Designing a minibinder against a Prevotella leucine-rich repeat protein

The surface covered by the binder was a stretch of loops near the C-terminal end of the target sequence, which came from a leucine-rich repeat domain-containing protein of Prevotella sp. P5-126. The binder, 78 residues long, laid two helices against these loops. Every structure and every verdict on binding below came from computation rather than experiment.

Target sequence: MGLKCYTVYNGTKIIGDNAFYISKIESIISPNGLTCIGNAAFCGCANLKEIKLPDTLTEIGEGAFCGCI

Starting binder: QKFPVVKKIEKNYKMSLKEFLDQNPDLSPEEFEKKLEKIFEFFKSIIKQLNPKNEDKIFKEMEKMMDKYFKEYLKRKQ

Folding the sequences together gives this model.
Amino acid sequence: MGLKCYTVYNGTKIIGDNAFYISKIESIISPNGLTCIGNAAFCGCANLKEIKLPDTLTEIGEGAFCGCI
Amino acid sequence: QKFPVVKKIEKNYKMSLKEFLDQNPDLSPEEFEKKLEKIFEFFKSIIKQLNPKNEDKIFKEMEKMMDKYFKEYLKRKQ
């Protein structure tokens, strides 16, 4: 229950394919330096209301937010 | 460098709307519209973080797209 916010490790460059597939997270905080969000990375995160993305982001995979909300 | 990422987010928004439409034919019109608005606000909040120069135009286009998918939902429900 109850997990609302997840902070990605501060050295992370890539959130991989399916990394949070069907996760119950409600928000996620991305580190500075993140360059890529993989395919379906947040697919099925039906509770995801907020995501913070850094200016360093250059790639967002297909279906990264499929089934969110 | 923000412009290419914004375009990719717009593509993900479109895909999310289409998938929602295809997977939720049985929602009531009120529930369907409410969910569309949540999808819109979610992607709008992401694009606002990137602070693009043509932000207002992008949001206008996103609203038009949401309206298009709502109309398609109503059409399919008939």
């Amino acid at each position: 229950m109850g997990l609302k916010c997840y902070t990605v490790y501060n050295g992370t460059k890539i959130i991989g394919d399916n990394a949070f597939y069907i996760s119950k997270i409600e928000s996620i905080i991305s580190p500075n330096g993140l360059t890529c969000i993989g395919n379906a990375a947040f697919c099925g995160c039906a509770n995801l209301k907020e995501i913070k993305l850094p200016d360093t982001l250059t790639e967002i995979g297909e279906g990264a937010f499929c089934g969110c909300i | 460098q923000k412009f290419p990422v914004v375009k990719k987010i717009e593509k993900n928004y479109k895909m999310s709307l289409k998938e929602f439409l295809d997977q939720n034919p049985d929602l009531s019109p009120e529930e369907f519209e409410k969910k569309l608005e949540k999808i819109f606000e979610f992607f709008k909040s992401i694009i606002k973080q990137l602070n693009p120069k043509n932000e207002d135009k992008i949001f206008k286009e996103m609203e038009k797209m949401m309206d298009k998918y709502f109309k398609e939902y109503l059409k399919r429900k008939q």

At the start, binder helix 1 ran along the target from L57 to C66, while helix 2 met target L48, K49, I51, L53, F65 and I69. Each variant made replacements in the best binder so far, called the template, and was compared with it. The template changed only when a variant ranked higher.

1. K8I+I39Y+I46R altered both helices. Binder K8 had formed a salt bridge with target E59 and touched I60, binder I39 had grazed target I69, and binder I46 had rested on target I51. These replacements were expected to weaken the complex. No reliable pose emerged; a charge at the nonpolar position 46 was one possible cause.

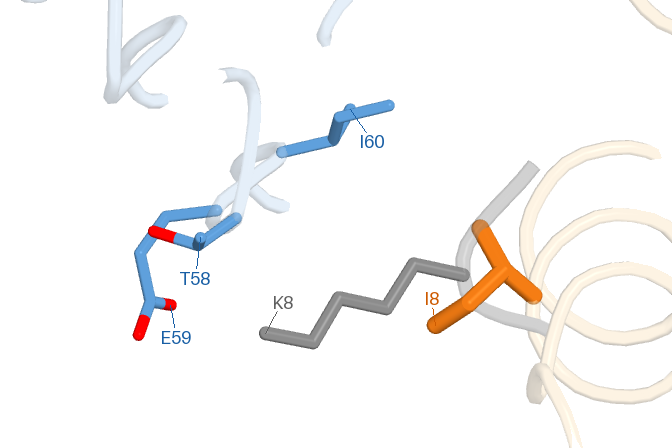
K8I is laid onto the template's pose near target T58, E59 and I60, with the old side chain gray, the new one orange and target residues blue. Each close-up shows one of several predicted models, with close polar atoms joined by dashes; the text follows the consensus of the predictions, so the two can differ.

2. In K2H+K35M+Q49L, the two lysines had only brushed target D55 and I69, respectively, whereas binder Q49 had hydrogen-bonded to the backbone of target I51 and L53. Introduced into the template, the set produced a predicted loss in binding. The binder could not be placed with confidence, perhaps because a leucine side chain cannot make those hydrogen bonds.

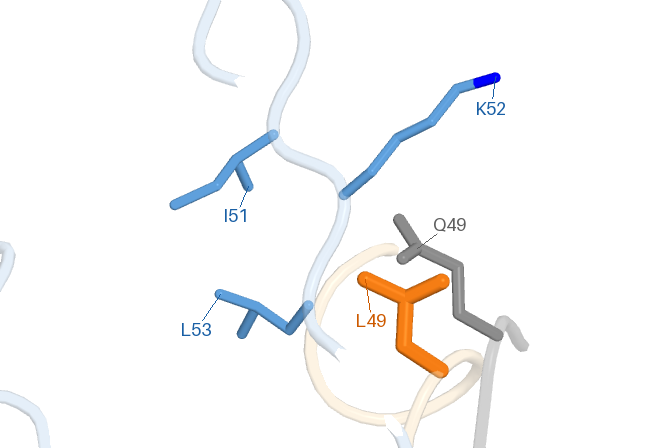
Q49L is shown with target I51, K52 and L53.

3. K2R+I46L changed a lysine at the fringe of target D55 and an isoleucine lying against target I51. With this pair, the binder ranked above the template in predicted binding and replaced it. Binder L46 met target L53 and F65, R2 stayed peripheral, and binder F42 lost its contact with target I51. Leucine branches farther from the backbone than isoleucine, which may have suited this nonpolar patch.

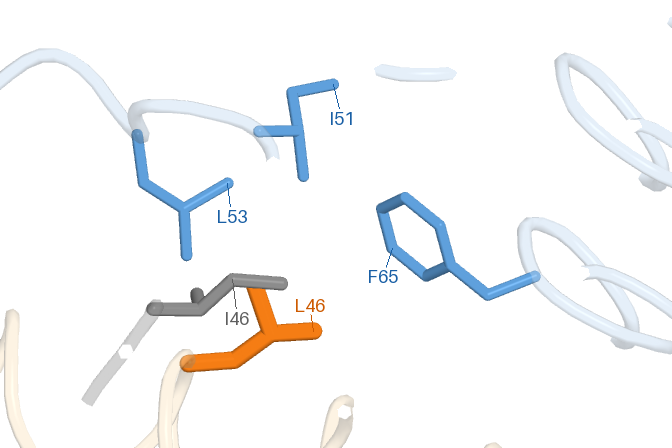
I46L is shown with target I51, L53 and F65.

4. I9Y+E19Y+F42Y introduced three tyrosines. Binder I9 had contacted target I60, binder E19 target C66, and binder F42 target K49, F65, C68 and I69. According to the model, binding likely diminished sharply. No dependable pose remained, but extra bulk at position 9 or a buried hydroxyl at 42 could have disrupted packing.

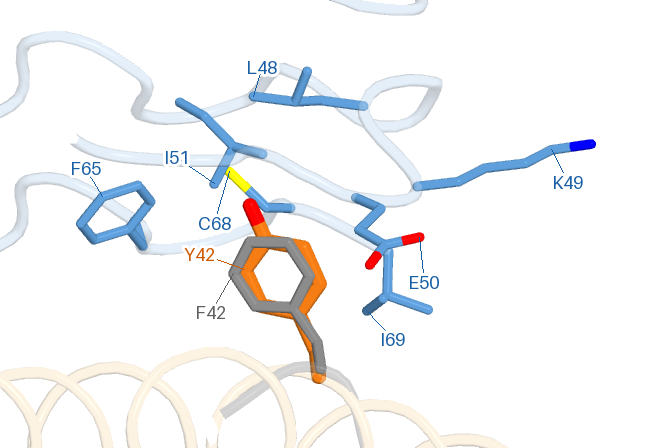
F42Y is shown with target L48 to I51, F65, C68 and I69.

5. F43Q+L46F replaced two side chains that leaned on target F65, with binder L46 also reaching target L53. The pair was expected to weaken the complex greatly. The binder's placement became uncertain, plausibly because a polar glutamine made a poor neighbor for the target's aromatic ring.

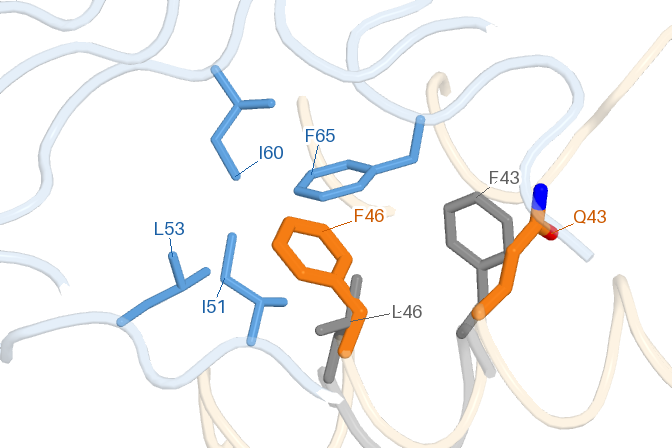
L46F and F43Q are shown with target I51, L53, I60 and F65.

6. In N12Y+I39V+Q49V, the asparagine had hydrogen-bonded to the target backbone at G61, G63, A64 and F65, and the glutamine at I51 and L53. The isoleucine had rested on target I69. Placed in the template, the set produced a large predicted loss, with no trustworthy pose. Removing backbone-binding amides from both helices at once was a likely reason.

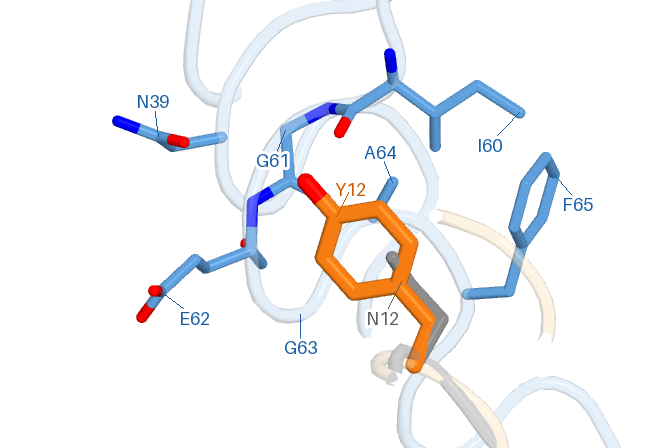
N12Y is laid onto the template's pose near target N39 and I60 to F65.

7. K8Q+L46M exchanged the lysine paired with target E59 and the leucine against target L53 and F65. With these, the binder was predicted to outrank the template, and both were carried forward. Binder Q8 lay against target E59 and I60 and bonded to the I60 backbone, while binder M46 spanned target I51, L53 and F65. Binder S16 also gained a hydrogen bond to the backbone of target F65. The new bonds or the wider nonpolar contact may have outweighed the lost salt bridge.

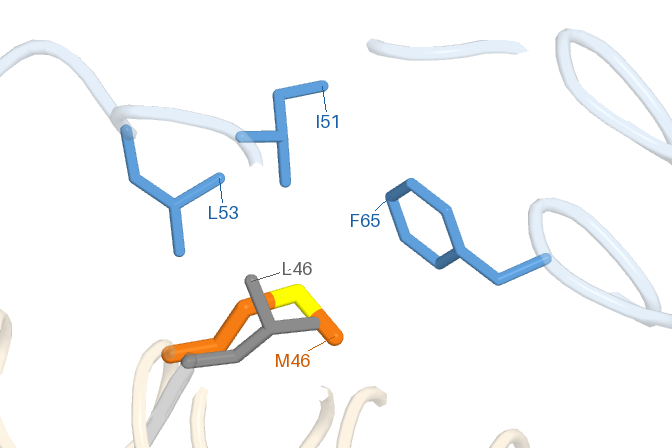
L46M is shown with target I51, L53 and F65.

8. In E19R+I39M+M46F, the glutamate had contacted target C66, the isoleucine had skimmed target C68 and I69, and the methionine had covered target I51, L53 and F65. The model suggested little effect on binding, so the template stayed. Binder R19 and F46 kept their predecessors' partners and M39 reached target I69, but binder N12 and S16 each lost a backbone hydrogen bond. Position 46 apparently tolerated phenylalanine, which pointed toward F43Q as the trouble in variant 5.

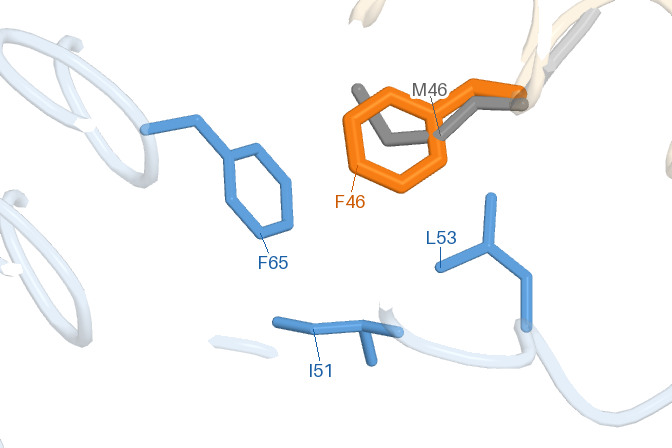
M46F is shown with target I51, L53 and F65.

9. F43M+L50D changed a ring lying on target F65 and a leucine just within reach of target L53. A much weaker complex was expected, and no credible pose was found. Aspartate beside a nonpolar patch may have been costly to strip of water, although the methionine's share was unknown.

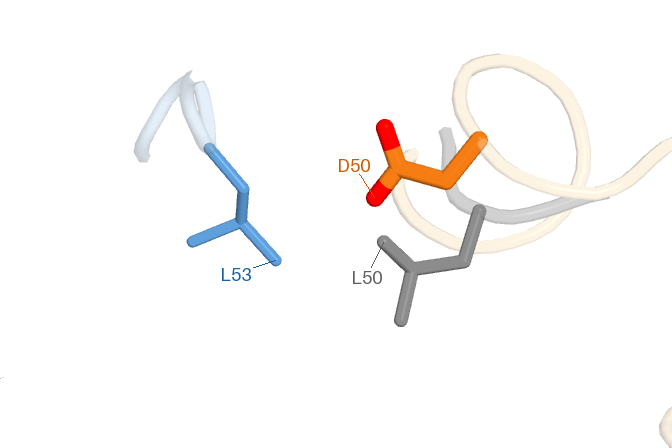
L50D is laid onto the template's pose beside target L53.

10. V5M+N12S involved a valine against target L57, T58 and I60 and the asparagine bonded to the target backbone at G61 and G63 to F65. Introduced together, they produced a computed gain in binding and gave the new template. Binder M5 added target E59 to the valine's partners, and binder S12 kept the bonds to target A64 and F65 while nestling against F65. Binder S16 gained a backbone bond to target G67, though binder Q8 lost its own. Longer reach at 5 or a closer fit at 12 could have helped.

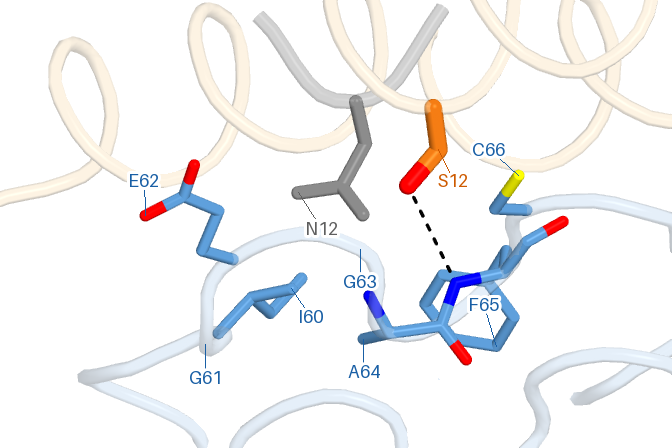
N12S is shown with target I60 to C66.

11. In M15S+Q49Y, the methionine had covered target G63 and C66, and the glutamine had bonded to the backbone of target I51 and L53 while touching K52. With this pair, the binder likely ranked far below the template. Its pose was unresolved, but serine probably covered too little surface, and tyrosine was unlikely to reproduce the amide's bonding geometry.

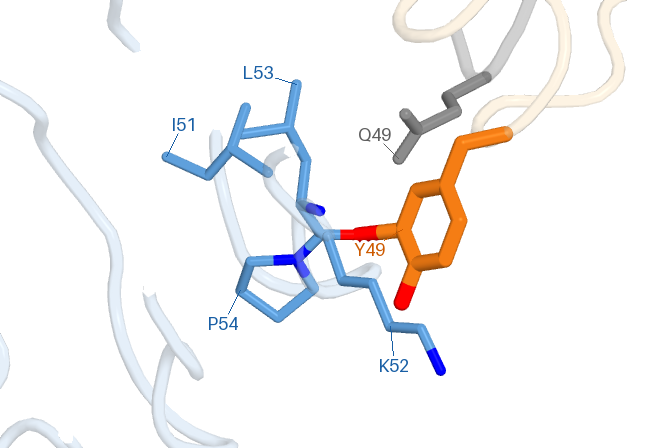
Q49Y is shown with target I51, K52, L53 and P54.

12. R2Q+M46Q replaced an arginine grazing target D55 and the methionine on target I51, L53 and F65. By the model's account, binding likely fell steeply. Binder Q2 had no lasting contact and Q46 only skimmed target E50, I51 and L53, although binder I9 gained contact with target F65. Since glutamine is close to methionine in size, polarity at 46 was the probable cause.

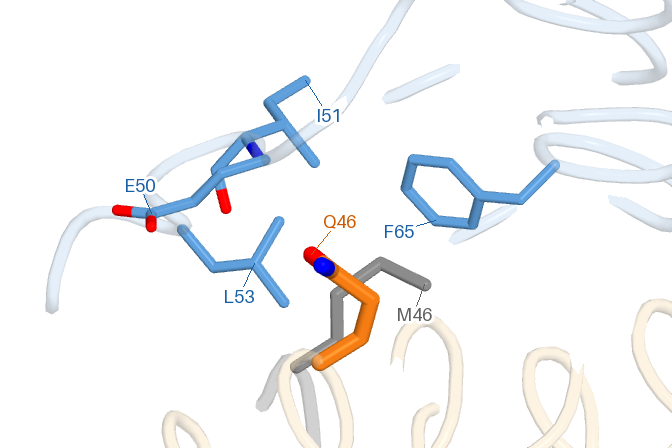
M46Q is shown with target E50, I51, L53 and F65.

13. Q8M+F42V changed a glutamine against target I60 and G61 and a ring set among target L48, K49, E50, F65 and C68. The pair was expected to weaken the complex severely. There was no firm pose to inspect, but valine was presumably too small to bridge those separate target segments.

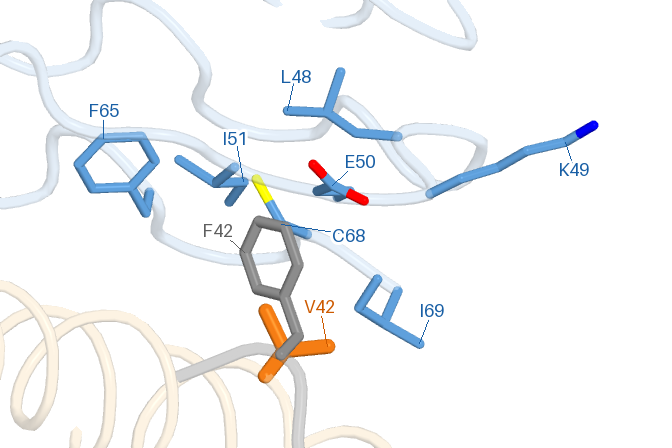
F42V is shown with target L48 to I51, F65, C68 and I69.

14. In K38D+M46L, the lysine had no persistent partner, and the methionine had contacted target I51, L53 and F65. Added to the template, the pair produced a predicted gain and was kept. Binder L46 sat on target L53 and F65, D38 brushed target I69, and binder F42 took over the I69 contact from binder I39. The contacts did not clearly explain the gain. Because the opposite swap at 46 had accompanied a gain in variant 7, neither leucine nor methionine could be called superior.

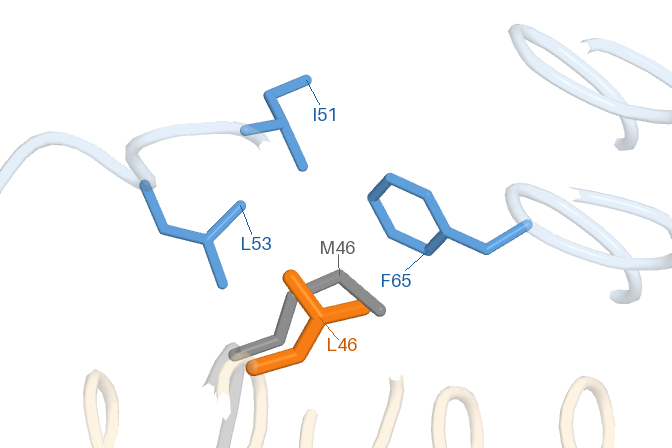
M46L is shown with target I51, L53 and F65.

15. S12A+K35F replaced two residues hydrogen-bonded to the target backbone, the serine at A64 and F65 and the lysine at I69. With them, the binder ranked far below the template in modelled binding. Binder A12 only grazed target F65 and C66, and binder F35 found no stable partner. The lost hydrogen bonds were the likely cause, though the two sites were not tested separately.

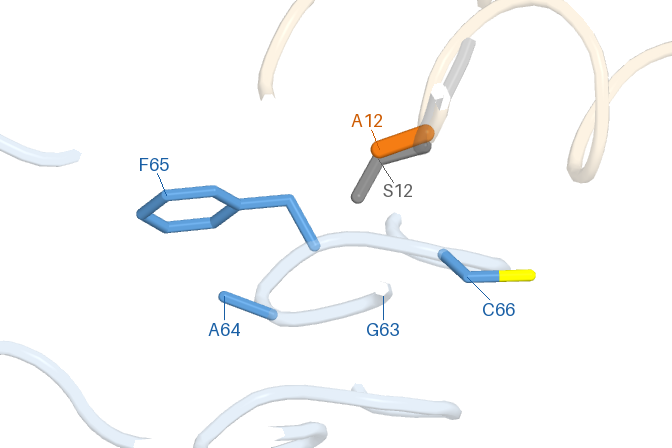
S12A is shown with target G63, A64, F65 and C66.

16. R2K+Q8R changed an arginine with no regular contact and a glutamine lying along target I60, G61 and E62. The model indicated essentially no effect on binding, and the template stood. Binder R8 bonded to the backbone of target I60, and binder R8 and K11 both formed salt bridges with target E62, while binder K2 stayed free. Such charge pairs may merely have repaid the cost of displacing water.

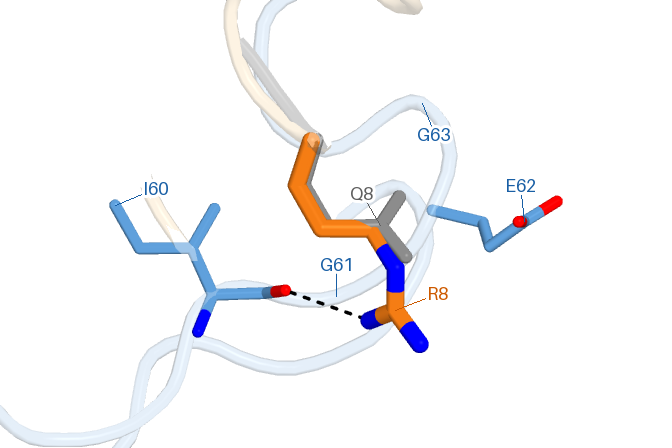
Q8R is shown with target I60, G61, E62 and G63.

17. In Q1S+F43L+K48E, only the phenylalanine had held a steady contact, with target F65. The set was expected to strengthen the complex, and it became the template. Binder L43 touched target F65 only lightly, and binder S1 and E48 made no lasting contacts. The interface offered no clear explanation, but an aromatic ring at 43 was evidently dispensable.

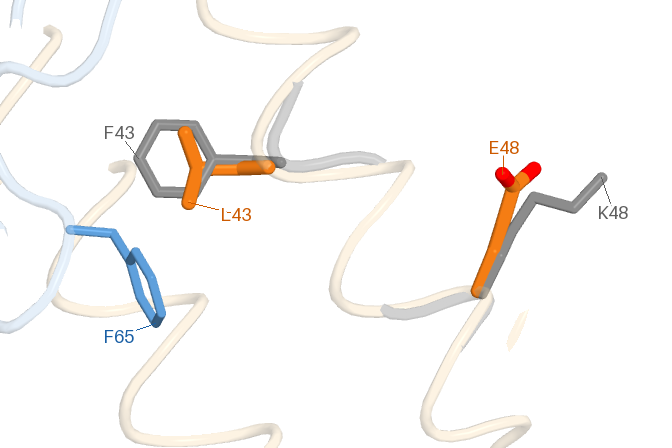
F43L and K48E are shown with target F65.

18. E19W+Q49E replaced a glutamate at the edge of target C66 and the glutamine bonded to the backbone of target I51 and L53. In the template, the pair produced a predicted loss in binding. Binder W19 found no steady partner, and binder E49 touched target K52 and kept the bond to L53 but not to I51. A charged carboxylate can accept hydrogen bonds but cannot donate them, which may explain the decline.

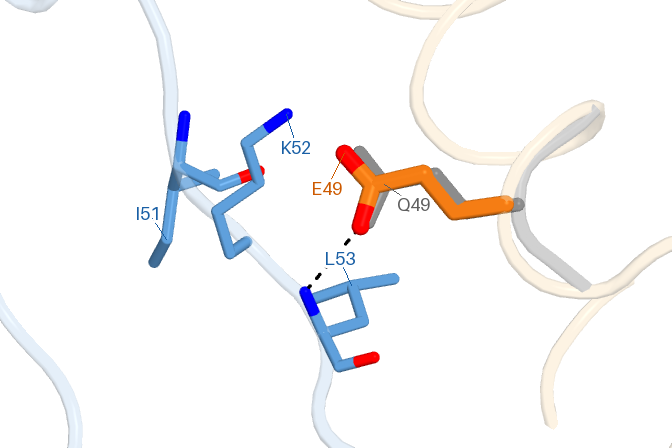
Q49E is shown with target I51, K52 and L53.

19. M5K+Q8R changed the methionine stretched along target L57 to I60 and the glutamine beside target I60 and G61. From the model, binding likely diminished greatly, and no convincing pose survived. Since Q8R had been tolerated in variant 16, the probable cause was a lysine charge beside target L57 and I60.

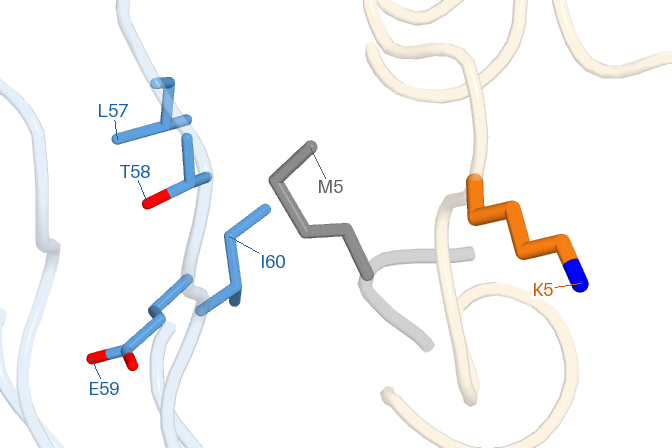
M5K is laid onto the template's pose near target L57, T58, E59 and I60.

The best design was variant 17, which differed from the start by Q1S+K2R+V5M+Q8 in place of K8, together with N12S+K38D+F43L+I46L+K48E. Its predicted binding ranked far above that of the starting binder, and its interface was modelled with confidence.

Final binder: SRFPMVKQIEKSYKMSLKEFLDQNPDLSPEEFEKKLEDIFEFLKSLIEQLNPKNEDKIFKEMEKMMDKYFKEYLKRKQ

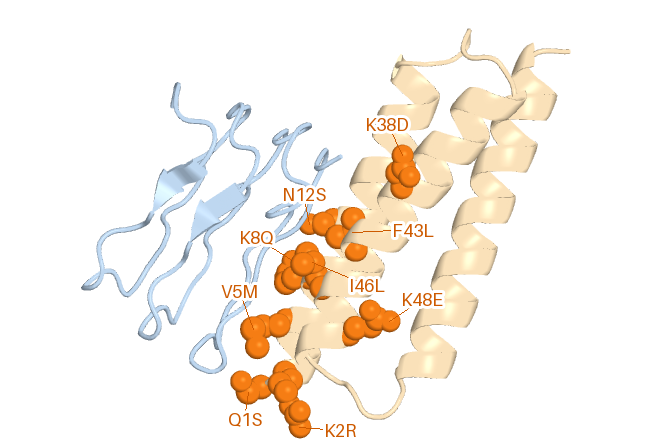
The final complex is shown with the target pale blue, the binder pale orange and the side chains that differ from the start as orange spheres.

The predictions favored a binder that covered the target's nonpolar side chains and hydrogen-bonded to its loop backbone. On helix 2, this meant phenylalanine at 42, reaching from target L48 to F65 and I69, and leucine or methionine at 46, against target L53 and F65, with nonpolar neighbors at 43 and 50. On helix 1, M5 and I9 covered target I60, and binder M15 covered target G63 and C66. Backbone bonds came from small polar serines at binder positions 12 and 16 and from glutamine at 49, which can both donate and accept.

The predictions argued against charge at binder positions 5, 46 and 50, polar groups at 43 and 46, shrinking or hydroxylating the side chain at 42, and giving up the hydrogen bonds at 12 and 49. Extra salt bridges to target E62 brought no evident benefit. Because every variant combined replacements, these preferences for single positions remained inferences.